# Shaping an antibody interface against TonB

Our starting design is an antibody Fv that lies across the strands of the energy transducer TonB from Parashewanella hymeniacidonis and reaches onto a neighbouring helix. All structures and binding outcomes here are computed predictions, not measurements.

Target: MPINAAGKFNQYWITEKDQQNTILTLKQRNLLQKHSVKVVATYLVDSNGNVYDVKITESNGEGLFAEKVKLSLQRRVYKPAKTNPNRQPVYNRSQAEFAINKK

Starting design: VH: EVQLVESGGGLVQPGGSLRLSCAASGYEEGFYTLNWVRQAPGKGLEWVGRIYTHFGDEQYSGKFKGRFTISADTSKNTAYLQMNSLRAEDTAVYYCARYSPDIYDPAAVWGQGTLVTVSS VL: DIQMTQSPSSLSASVGDRVTITCRSSQSIEDNDEEDVLEWYQQKPGKAPKLLIYKAKKLFSGVPSRFSGSGSGTDFTLTISSLQPEDFATYYCFQDWFKIPTFGQGTKVEIK

Co-folded model of the target and the binder:
Amino acid sequence: MPINAAGKFNQYWITEKDQQNTILTLKQRNLLQKHSVKVVATYLVDSNGNVYDVKITESNGEGLFAEKVKLSLQRRVYKPAKTNPNRQPVYNRSQAEFAINKK
Amino acid sequence: EVQLVESGGGLVQPGGSLRLSCAASGYEEGFYTLNWVRQAPGKGLEWVGRIYTHFGDEQYSGKFKGRFTISADTSKNTAYLQMNSLRAEDTAVYYCARYSPDIYDPAAVWGQGTLVTVSS
Amino acid sequence: DIQMTQSPSSLSASVGDRVTITCRSSQSIEDNDEEDVLEWYQQKPGKAPKLLIYKAKKLFSGVPSRFSGSGSGTDFTLTISSLQPEDFATYYCFQDWFKIPTFGQGTKVEIK
């Protein structure tokens, strides 16, 4: 039974594999000159650390930023944290940010 | 400046269907999350659902159990709420609301609402 | 689904009073970056709601500084430090944690 991580995601799962594509189009780079772009998504992490049911819920930028986030999450794999020996599946909400200064 | 205008409300009989529209203007980009929120007369606000227009990622309150469907036509900057099998308790003012380009100001733009009345 | 319970359901107050409205969530709504996904809205009769506070504590642009938000996790408070005539309205908390966002039932602030 998945539970909401409720701000405690790192007590359940930690990143094992994380591929980030930082290549941006000229249009996207120009947009970032005006403001940062944030993308909010929700997803399930199953008992094997795999990500399912990725949905974008908020974004303040061009749709290709949201596409990058969705693809990144769909490919991400987690391993259980030491505080999660039973591999508890969780629902999580996360926010990604794109900025020129790579904060 | 960004504006949202709901339309399509009116009087409908129980069991009927109605499609509401939320037309957006003043936008520089066409990819947004749009929420539908309703308010029955004298009652509180109730979230109905939302759509992220680029992917068509949809979420709904379970209360409506497949009777309501949200869609969007980005070429027209318009989102829709299709309501089927309408009941008296669906009588409400229906608002659309969307997030601004700055995510720190979520749901900052609201329409003025459109009234749906379900009665014999 | 996360239930949002506001208290009180209504209150009467005079201009200049300090008003406090509470909102309790049935589960923690703290985000992974320790920001709570909670908003406060004001609504006057016949009008669309207006955003006052987001991320539990942040004042929305153009909102008077007499409004403030506090709390975290499951317990949240909206405070109006000195009530003005234009503040008589109904106030709602709103959470947008995972899946199904929900509003509180509302708190009506009336003239005493």

Numbering is sequential along each chain, and antibody residues are labelled heavy or light.

Heavy Tyr52 and Phe55 in CDR-H2 cover target Ile56 and Ala66, while CDR-H3 meets target Lys38, Glu58 and Asn60. The light chain gathers around target Tyr91 and Arg93 and touches the target's N-terminal loop. Each step mutates the working design, meaning the best one so far.

## Step 1: Heavy 31, 55 and 103, light 98

Should the binder carry heavy F31G + heavy F55V + heavy I103T + light F98R, its predicted affinity falls. All four original residues are hydrophobic and rest against the target: heavy Phe31 on Gly63, heavy Phe55 on Ile56 and the helix, heavy Ile103 on Lys38, Glu58 and Asn60, and light Phe98 on Tyr91. The variant has no reliable pose, so lost packing is only a likely explanation.

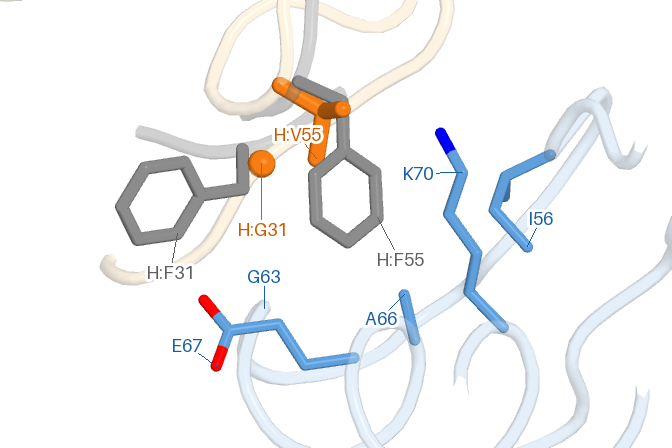
Heavy F55V + heavy F31G, overlaid on the earlier pose near target Ile56, Gly63 and Ala66, with old side chains gray, new ones orange and target residues blue. Dashes in these pictures mark polar contacts in a single prediction; some don't hold up in repeat predictions, and the text doesn't count them.

## Step 2: Heavy 55 and 101, light 32 and 97

Here is the prediction for heavy F55L + heavy P101I + light N32R + light W97F: binding is down. Originally, light Asn32 hydrogen-bonds to target Asn92 and the backbone of Phe9 and Arg93, a job the much longer arginine may do poorly. Light Trp97 covers target Asn4, Ala6 and Arg93, and the heavy Pro101 backbone bonds to target Asn60. The new contacts are uncertain, and we cannot apportion the loss.

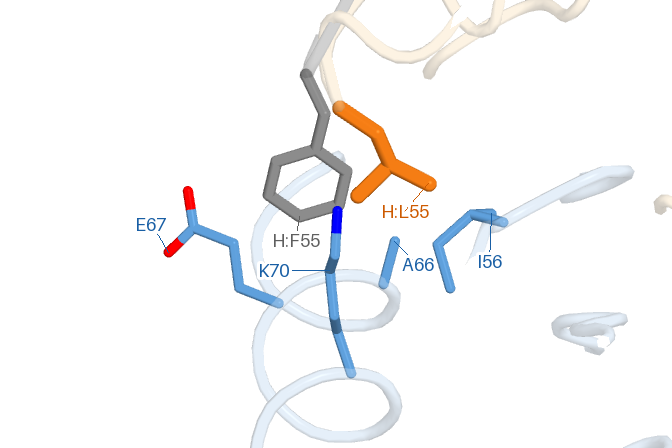
Heavy F55L, overlaid on the earlier pose beside target Ile56, Ala66, Glu67 and Lys70.

## Step 3: Light 37

In silico, the affinity of light V37E declines relative to the working design. The valine leans on target Arg93, so glutamate might seem to offer a salt bridge, yet no dependable pose emerges. CDR-L1 is already rich in acidic residues, and another negative charge may disturb the loop.

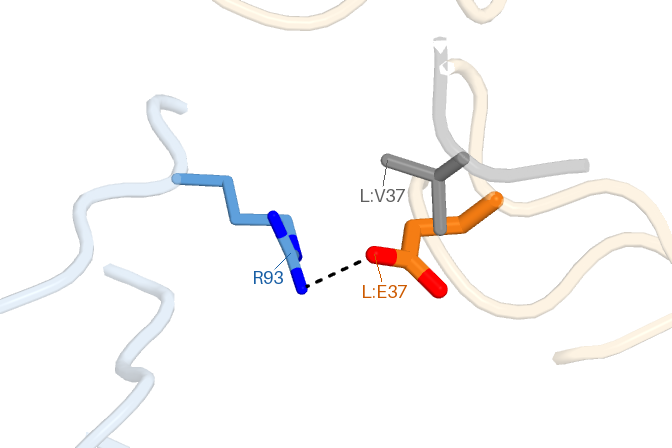
Light V37E beside target Arg93.

## Step 4: Heavy 29, 31 and 54, light 31

For heavy E29K + heavy F31Q + heavy H54W + light D31E, predicted affinity falls. Heavy Glu29 only grazes the target, but heavy His54 hydrogen-bonds to target Glu67 and, like heavy Phe31, lies against Gly63. Light Asp31 forms a salt bridge with target Arg93. Tryptophan may crowd the helix and the longer acid may misplace its charge, although the variant cannot be placed well enough to tell.

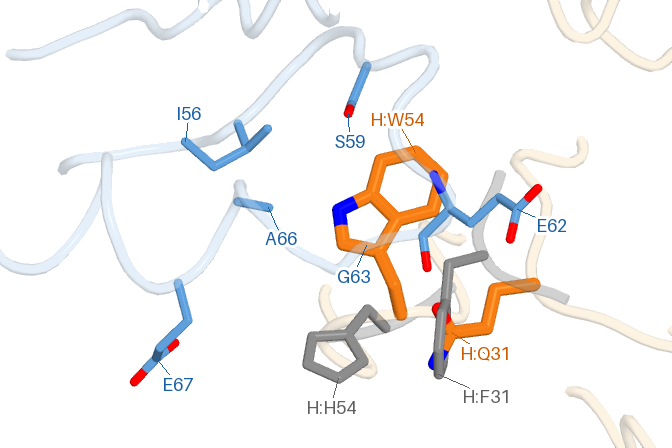
Heavy H54W + heavy F31Q near target Glu62, Gly63, Ala66 and Glu67.

## Step 5: Heavy 31, 55 and 99, light 37

The combination heavy F31Y + heavy F55S + heavy Y99G + light V37L is predicted to hurt binding. Glycine removes the heavy Tyr99 side chain, which lies against target Glu58 and hydrogen-bonds to it. Serine offers little to cover target Ile56 and Ala66. These look more disruptive than the two conservative mutations, but without a trustworthy pose that remains an inference.

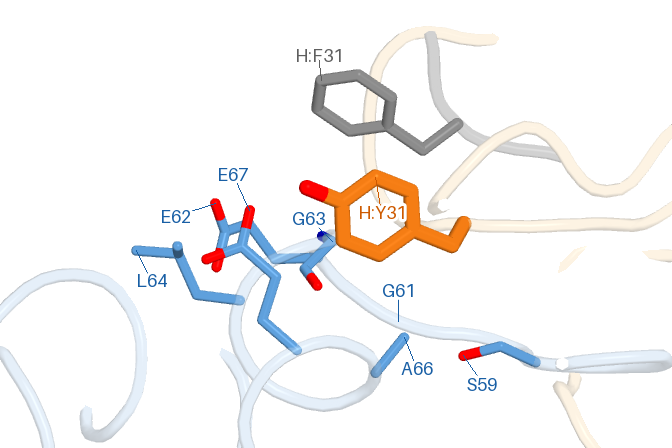
Heavy F31Y, overlaid on the earlier pose near target Gly61, Glu62 and Gly63.

## Step 6: Heavy 52

Should the binder carry heavy Y52K, its affinity is expected to fall. The tyrosine sits against target Ile56, Ser59 and Ala66, whereas the lysine variant finds no convincing placement. A flexible, charged chain is probably a poor substitute for a broad ring on this largely nonpolar patch.

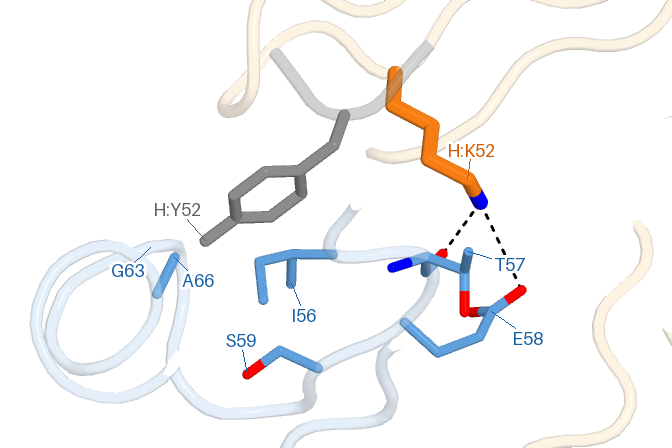
Heavy Y52K facing target Ile56, Ser59 and Ala66.

## Step 7: Heavy 55

Here is the call for heavy F55L alone: predicted binding is down. Phenylalanine spans target Ile56, Ala66, Glu67 and Lys70, and with leucine the pose becomes uncertain. Since leucine is also hydrophobic, we can infer that hydrophobicity alone is insufficient in this design and that shape may matter.

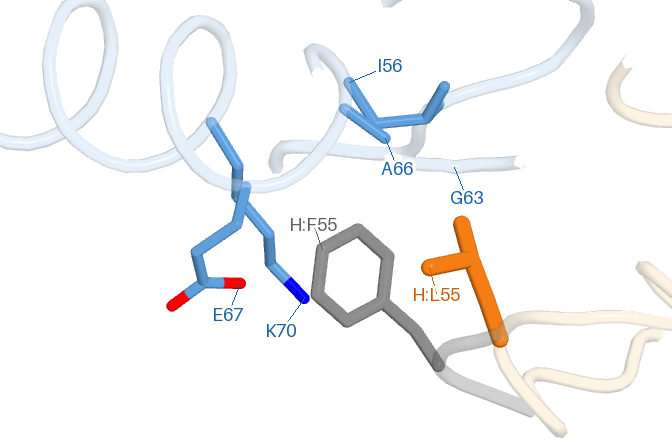
Heavy F55L among target Ile56, Ala66, Glu67 and Lys70.

## Step 8: Heavy 33, 57 and 100, light 30

In silico, affinity declines with heavy T33V + heavy D57L + heavy S100T + light E30D. Heavy Thr33 hydrogen-bonds to the backbone of target Thr57. Heavy Asp57 does likewise with target Ile56 and also pairs with Lys70. Nonpolar side chains cannot supply such bonds, a plausible cause even though the new pose is unresolved. Heavy Ser100 has no consistent contact to lose, and light Glu30 bonds to target Gly7 through its backbone.

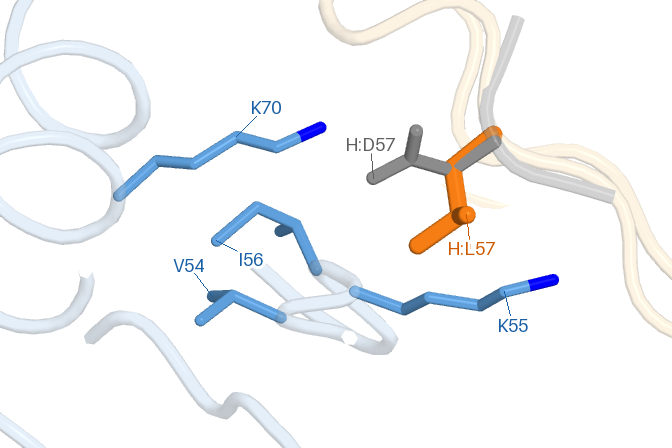
Heavy D57L, overlaid on the earlier pose near target Lys55, Ile56 and Lys70.

## Step 9: Heavy 52, 54 and 55, light 27

For heavy Y52M + heavy H54L + heavy F55N + light Q27A, computed affinity falls. Light Gln27 only brushes target Asn4, so suspicion rests on CDR-H2, which loses the rings facing target Ile56 and the helix. There is no reliable pose to confirm this. The starting sequence remains the working design.

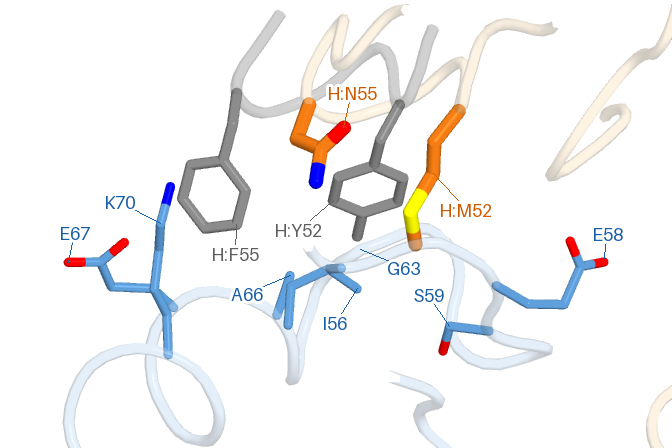
Heavy Y52M + heavy F55N near target Ile56, Ser59, Ala66 and Lys70.

## Step 10: Heavy 105

The heavy D105P mutation is predicted to help binding greatly, and it enters the working design. Neither aspartate nor proline makes steady contact with the target here, so the effect appears indirect. Heavy Asp102 gains a salt bridge with target Lys38, heavy Tyr104 shifts its packing from Lys38 to His35, and heavy Gln59 gains a hydrogen bond to target Thr42. Heavy Tyr99 stops packing against target Glu58.

Proline restricts the backbone, and this substitution also removes a charge. Either effect could favor a CDR-H3 conformation that presents the neighbouring residues better.

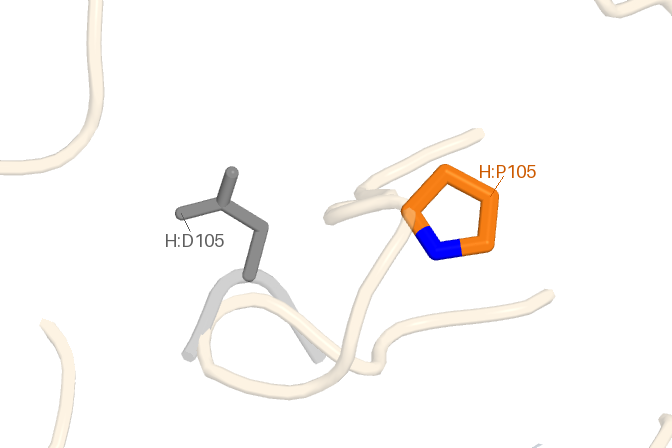
Heavy D105P, with the old binder overlaid on the new pose and no target residue near enough to draw.

## Step 11: Heavy 52

Should the working design carry heavy Y52A, its predicted affinity falls. Alanine scarcely reaches target Ile56 and gives up Ser59 and Ala66. Heavy Glu58 and Gln59 also lose contacts with target Lys55, and the bond to Thr42 goes. New contacts with target His35, Glu58 and Glu62 apparently do not compensate. Together with step 6, this suggests that the bulk of the ring matters, and tyrosine stays.

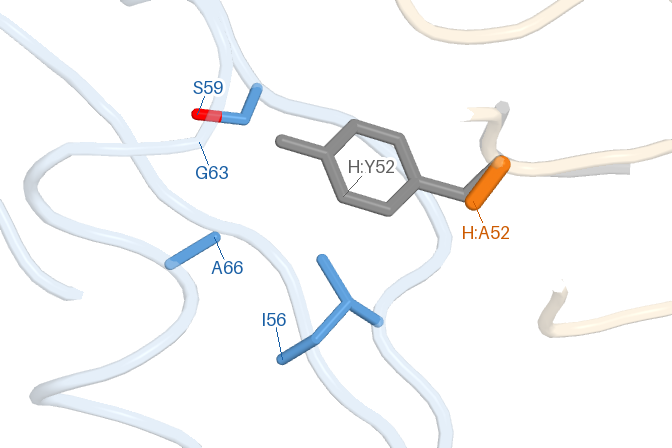
Heavy Y52A facing target Ile56, Ser59, Gly63 and Ala66.

## Step 12: Light 99

Here is the prediction for light K99R: binding is up, and the mutation is carried forward. By now the lysine both touches target Tyr91 and hydrogen-bonds to it. Arginine instead forms a salt bridge with target Asp53 and hydrogen-bonds to the Thr42 side chain and the backbone of both residues. Its broad guanidinium group can serve several acceptors, which probably outweighs the nearby positive charge of target Lys55.

Elsewhere, hydrogen bonds form from heavy Glu29 to target His35 and from the light Trp97 backbone to target Arg93. Those from heavy Gln59 to target Thr42 and light Asp33 to target Gln95 disappear.

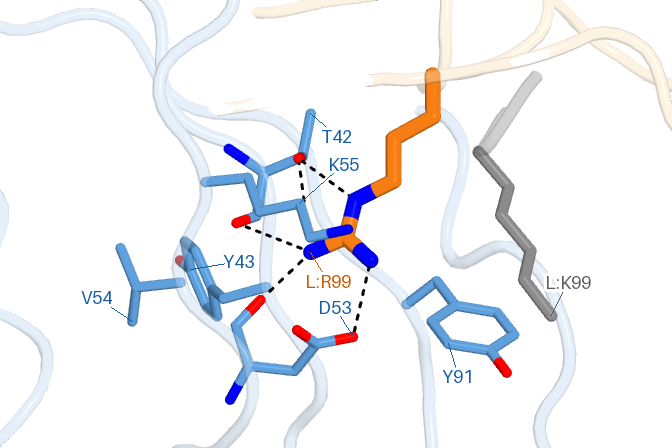
Light K99R among target Thr42, Asp53, Lys55 and Tyr91.

## Step 13: Heavy 100

In silico, the affinity of heavy S100F is about on par with the working design. Serine at this stage hydrogen-bonds to target Glu58, while phenylalanine lies against Val40 and Glu58. The added packing seems to offset the lost bond, and serine is retained.

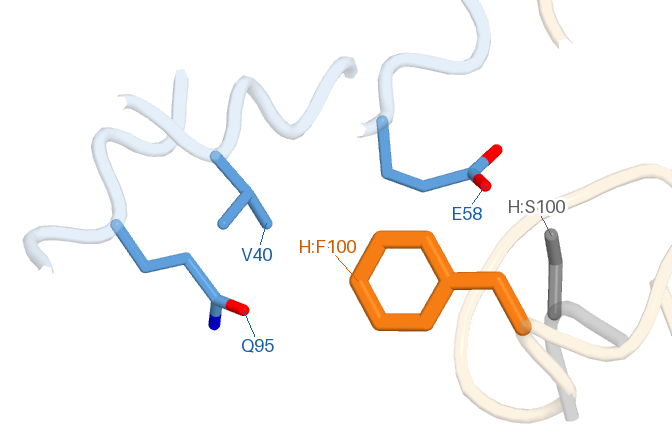
Heavy S100F near target Val40, Glu58 and Gln95.

## Step 14: Heavy 103 and 104, light 28 and 31

For heavy I103K + heavy Y104H + light S28Y + light D31E, predicted affinity falls sharply. Heavy Ile103 rests against target Lys38, Glu58 and Asn60, so lysine there could be repelled by Lys38. The packing of heavy Tyr104 against target His35 and the salt bridge from light Asp31 to target Arg93 are also at risk, whereas light Ser28 hardly meets the target. No credible pose separates these possibilities, and the set is dropped.

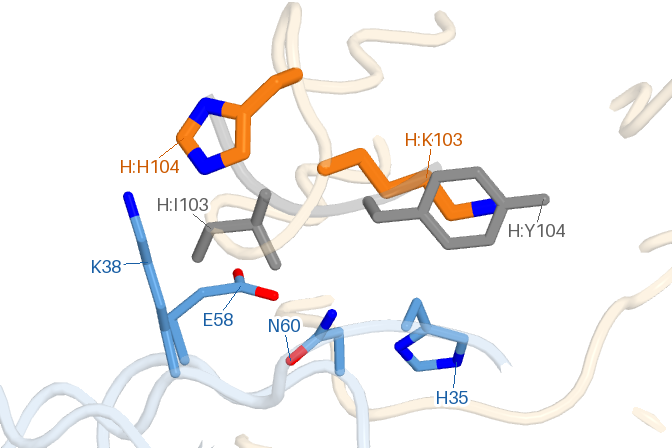
Heavy I103K + heavy Y104H, overlaid on the earlier pose near target His35, Lys38, Glu58 and Asn60.

## Step 15: Heavy 55, light 28, 37 and 98

The combination heavy F55I + light S28R + light V37Q + light F98Y is predicted to help binding, and all four are kept. Light Gln37 preserves the packing against target Arg93 and adds a hydrogen bond, without the charge introduced in step 3. Heavy Ile55 and light Tyr98 touch the same residues as the phenylalanines they replace, and light Arg28, like serine, only skims target Ala6.

Target Thr42 exchanges its hydrogen bonds with light Arg99 for one with heavy Gln59, and light Lys55 is no longer close to the like charge of target Lys38. The new bond to Arg93 is an attractive explanation, but no mutation can be credited alone. Nor can we rank isoleucine above the leucine of step 7, since the surrounding sequences differ.

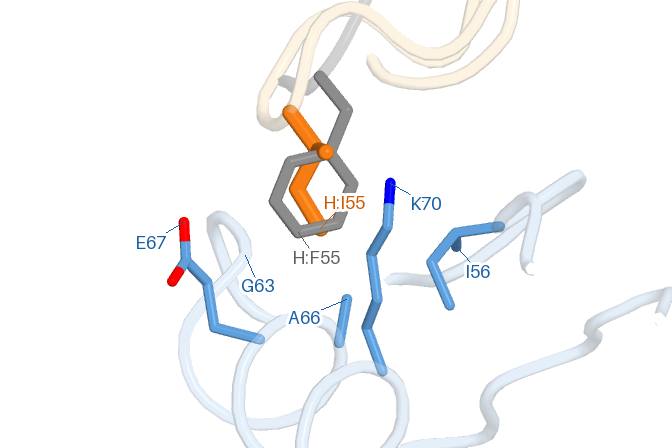
Heavy F55I among target Ile56, Ala66, Glu67 and Lys70.

## The resulting design and its lessons

The best design carries heavy F55I + heavy D105P + light S28R + light V37Q + light F98Y + light K99R. It is predicted to bind far better than the start, with moderate confidence in the modelled interface.

Final design: VH: EVQLVESGGGLVQPGGSLRLSCAASGYEEGFYTLNWVRQAPGKGLEWVGRIYTHIGDEQYSGKFKGRFTISADTSKNTAYLQMNSLRAEDTAVYYCARYSPDIYPPAAVWGQGTLVTVSS VL: DIQMTQSPSSLSASVGDRVTITCRSSQRIEDNDEEDQLEWYQQKPGKAPKLLIYKAKKLFSGVPSRFSGSGSGTDFTLTISSLQPEDFATYYCFQDWYRIPTFGQGTKVEIK

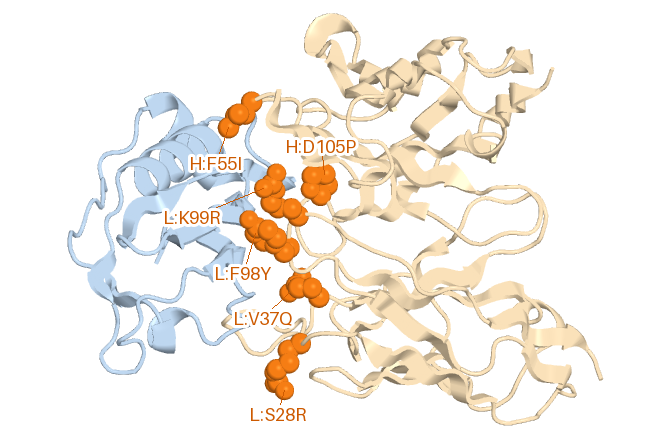
The final complex, with the target pale blue, the binder pale orange and side chains that differ from the start as orange spheres.

Over target Ile56 and Ala66, the predictions favor an aromatic ring at heavy 52 and a well-fitting hydrophobic residue, phenylalanine or isoleucine, at heavy 55. Beside them, heavy Thr33 and Asp57 bond to the target backbone, and the aspartate pairs with Lys70. In CDR-H3, they favor proline at heavy 105, with heavy Asp102 and Ile103 meeting target Lys38 and heavy Tyr104 against His35. Heavy 100 accepts either serine or phenylalanine.

On the light chain, the predictions favor arginine at 99 to reach target Asp53. The best model also has an aromatic residue at light 98 against target Tyr91, and surrounds target Arg93 with light Asp31, Gln37 and Trp97.

The clearest things to avoid are lysine or alanine at heavy 52 and, at least in the starting sequence, leucine at heavy 55 or glutamate at light 37. With less certainty about individual positions, the predictions also disfavor stripping away several packing side chains, making hydrogen-bonding residues nonpolar, and placing a positive charge beside target Lys38.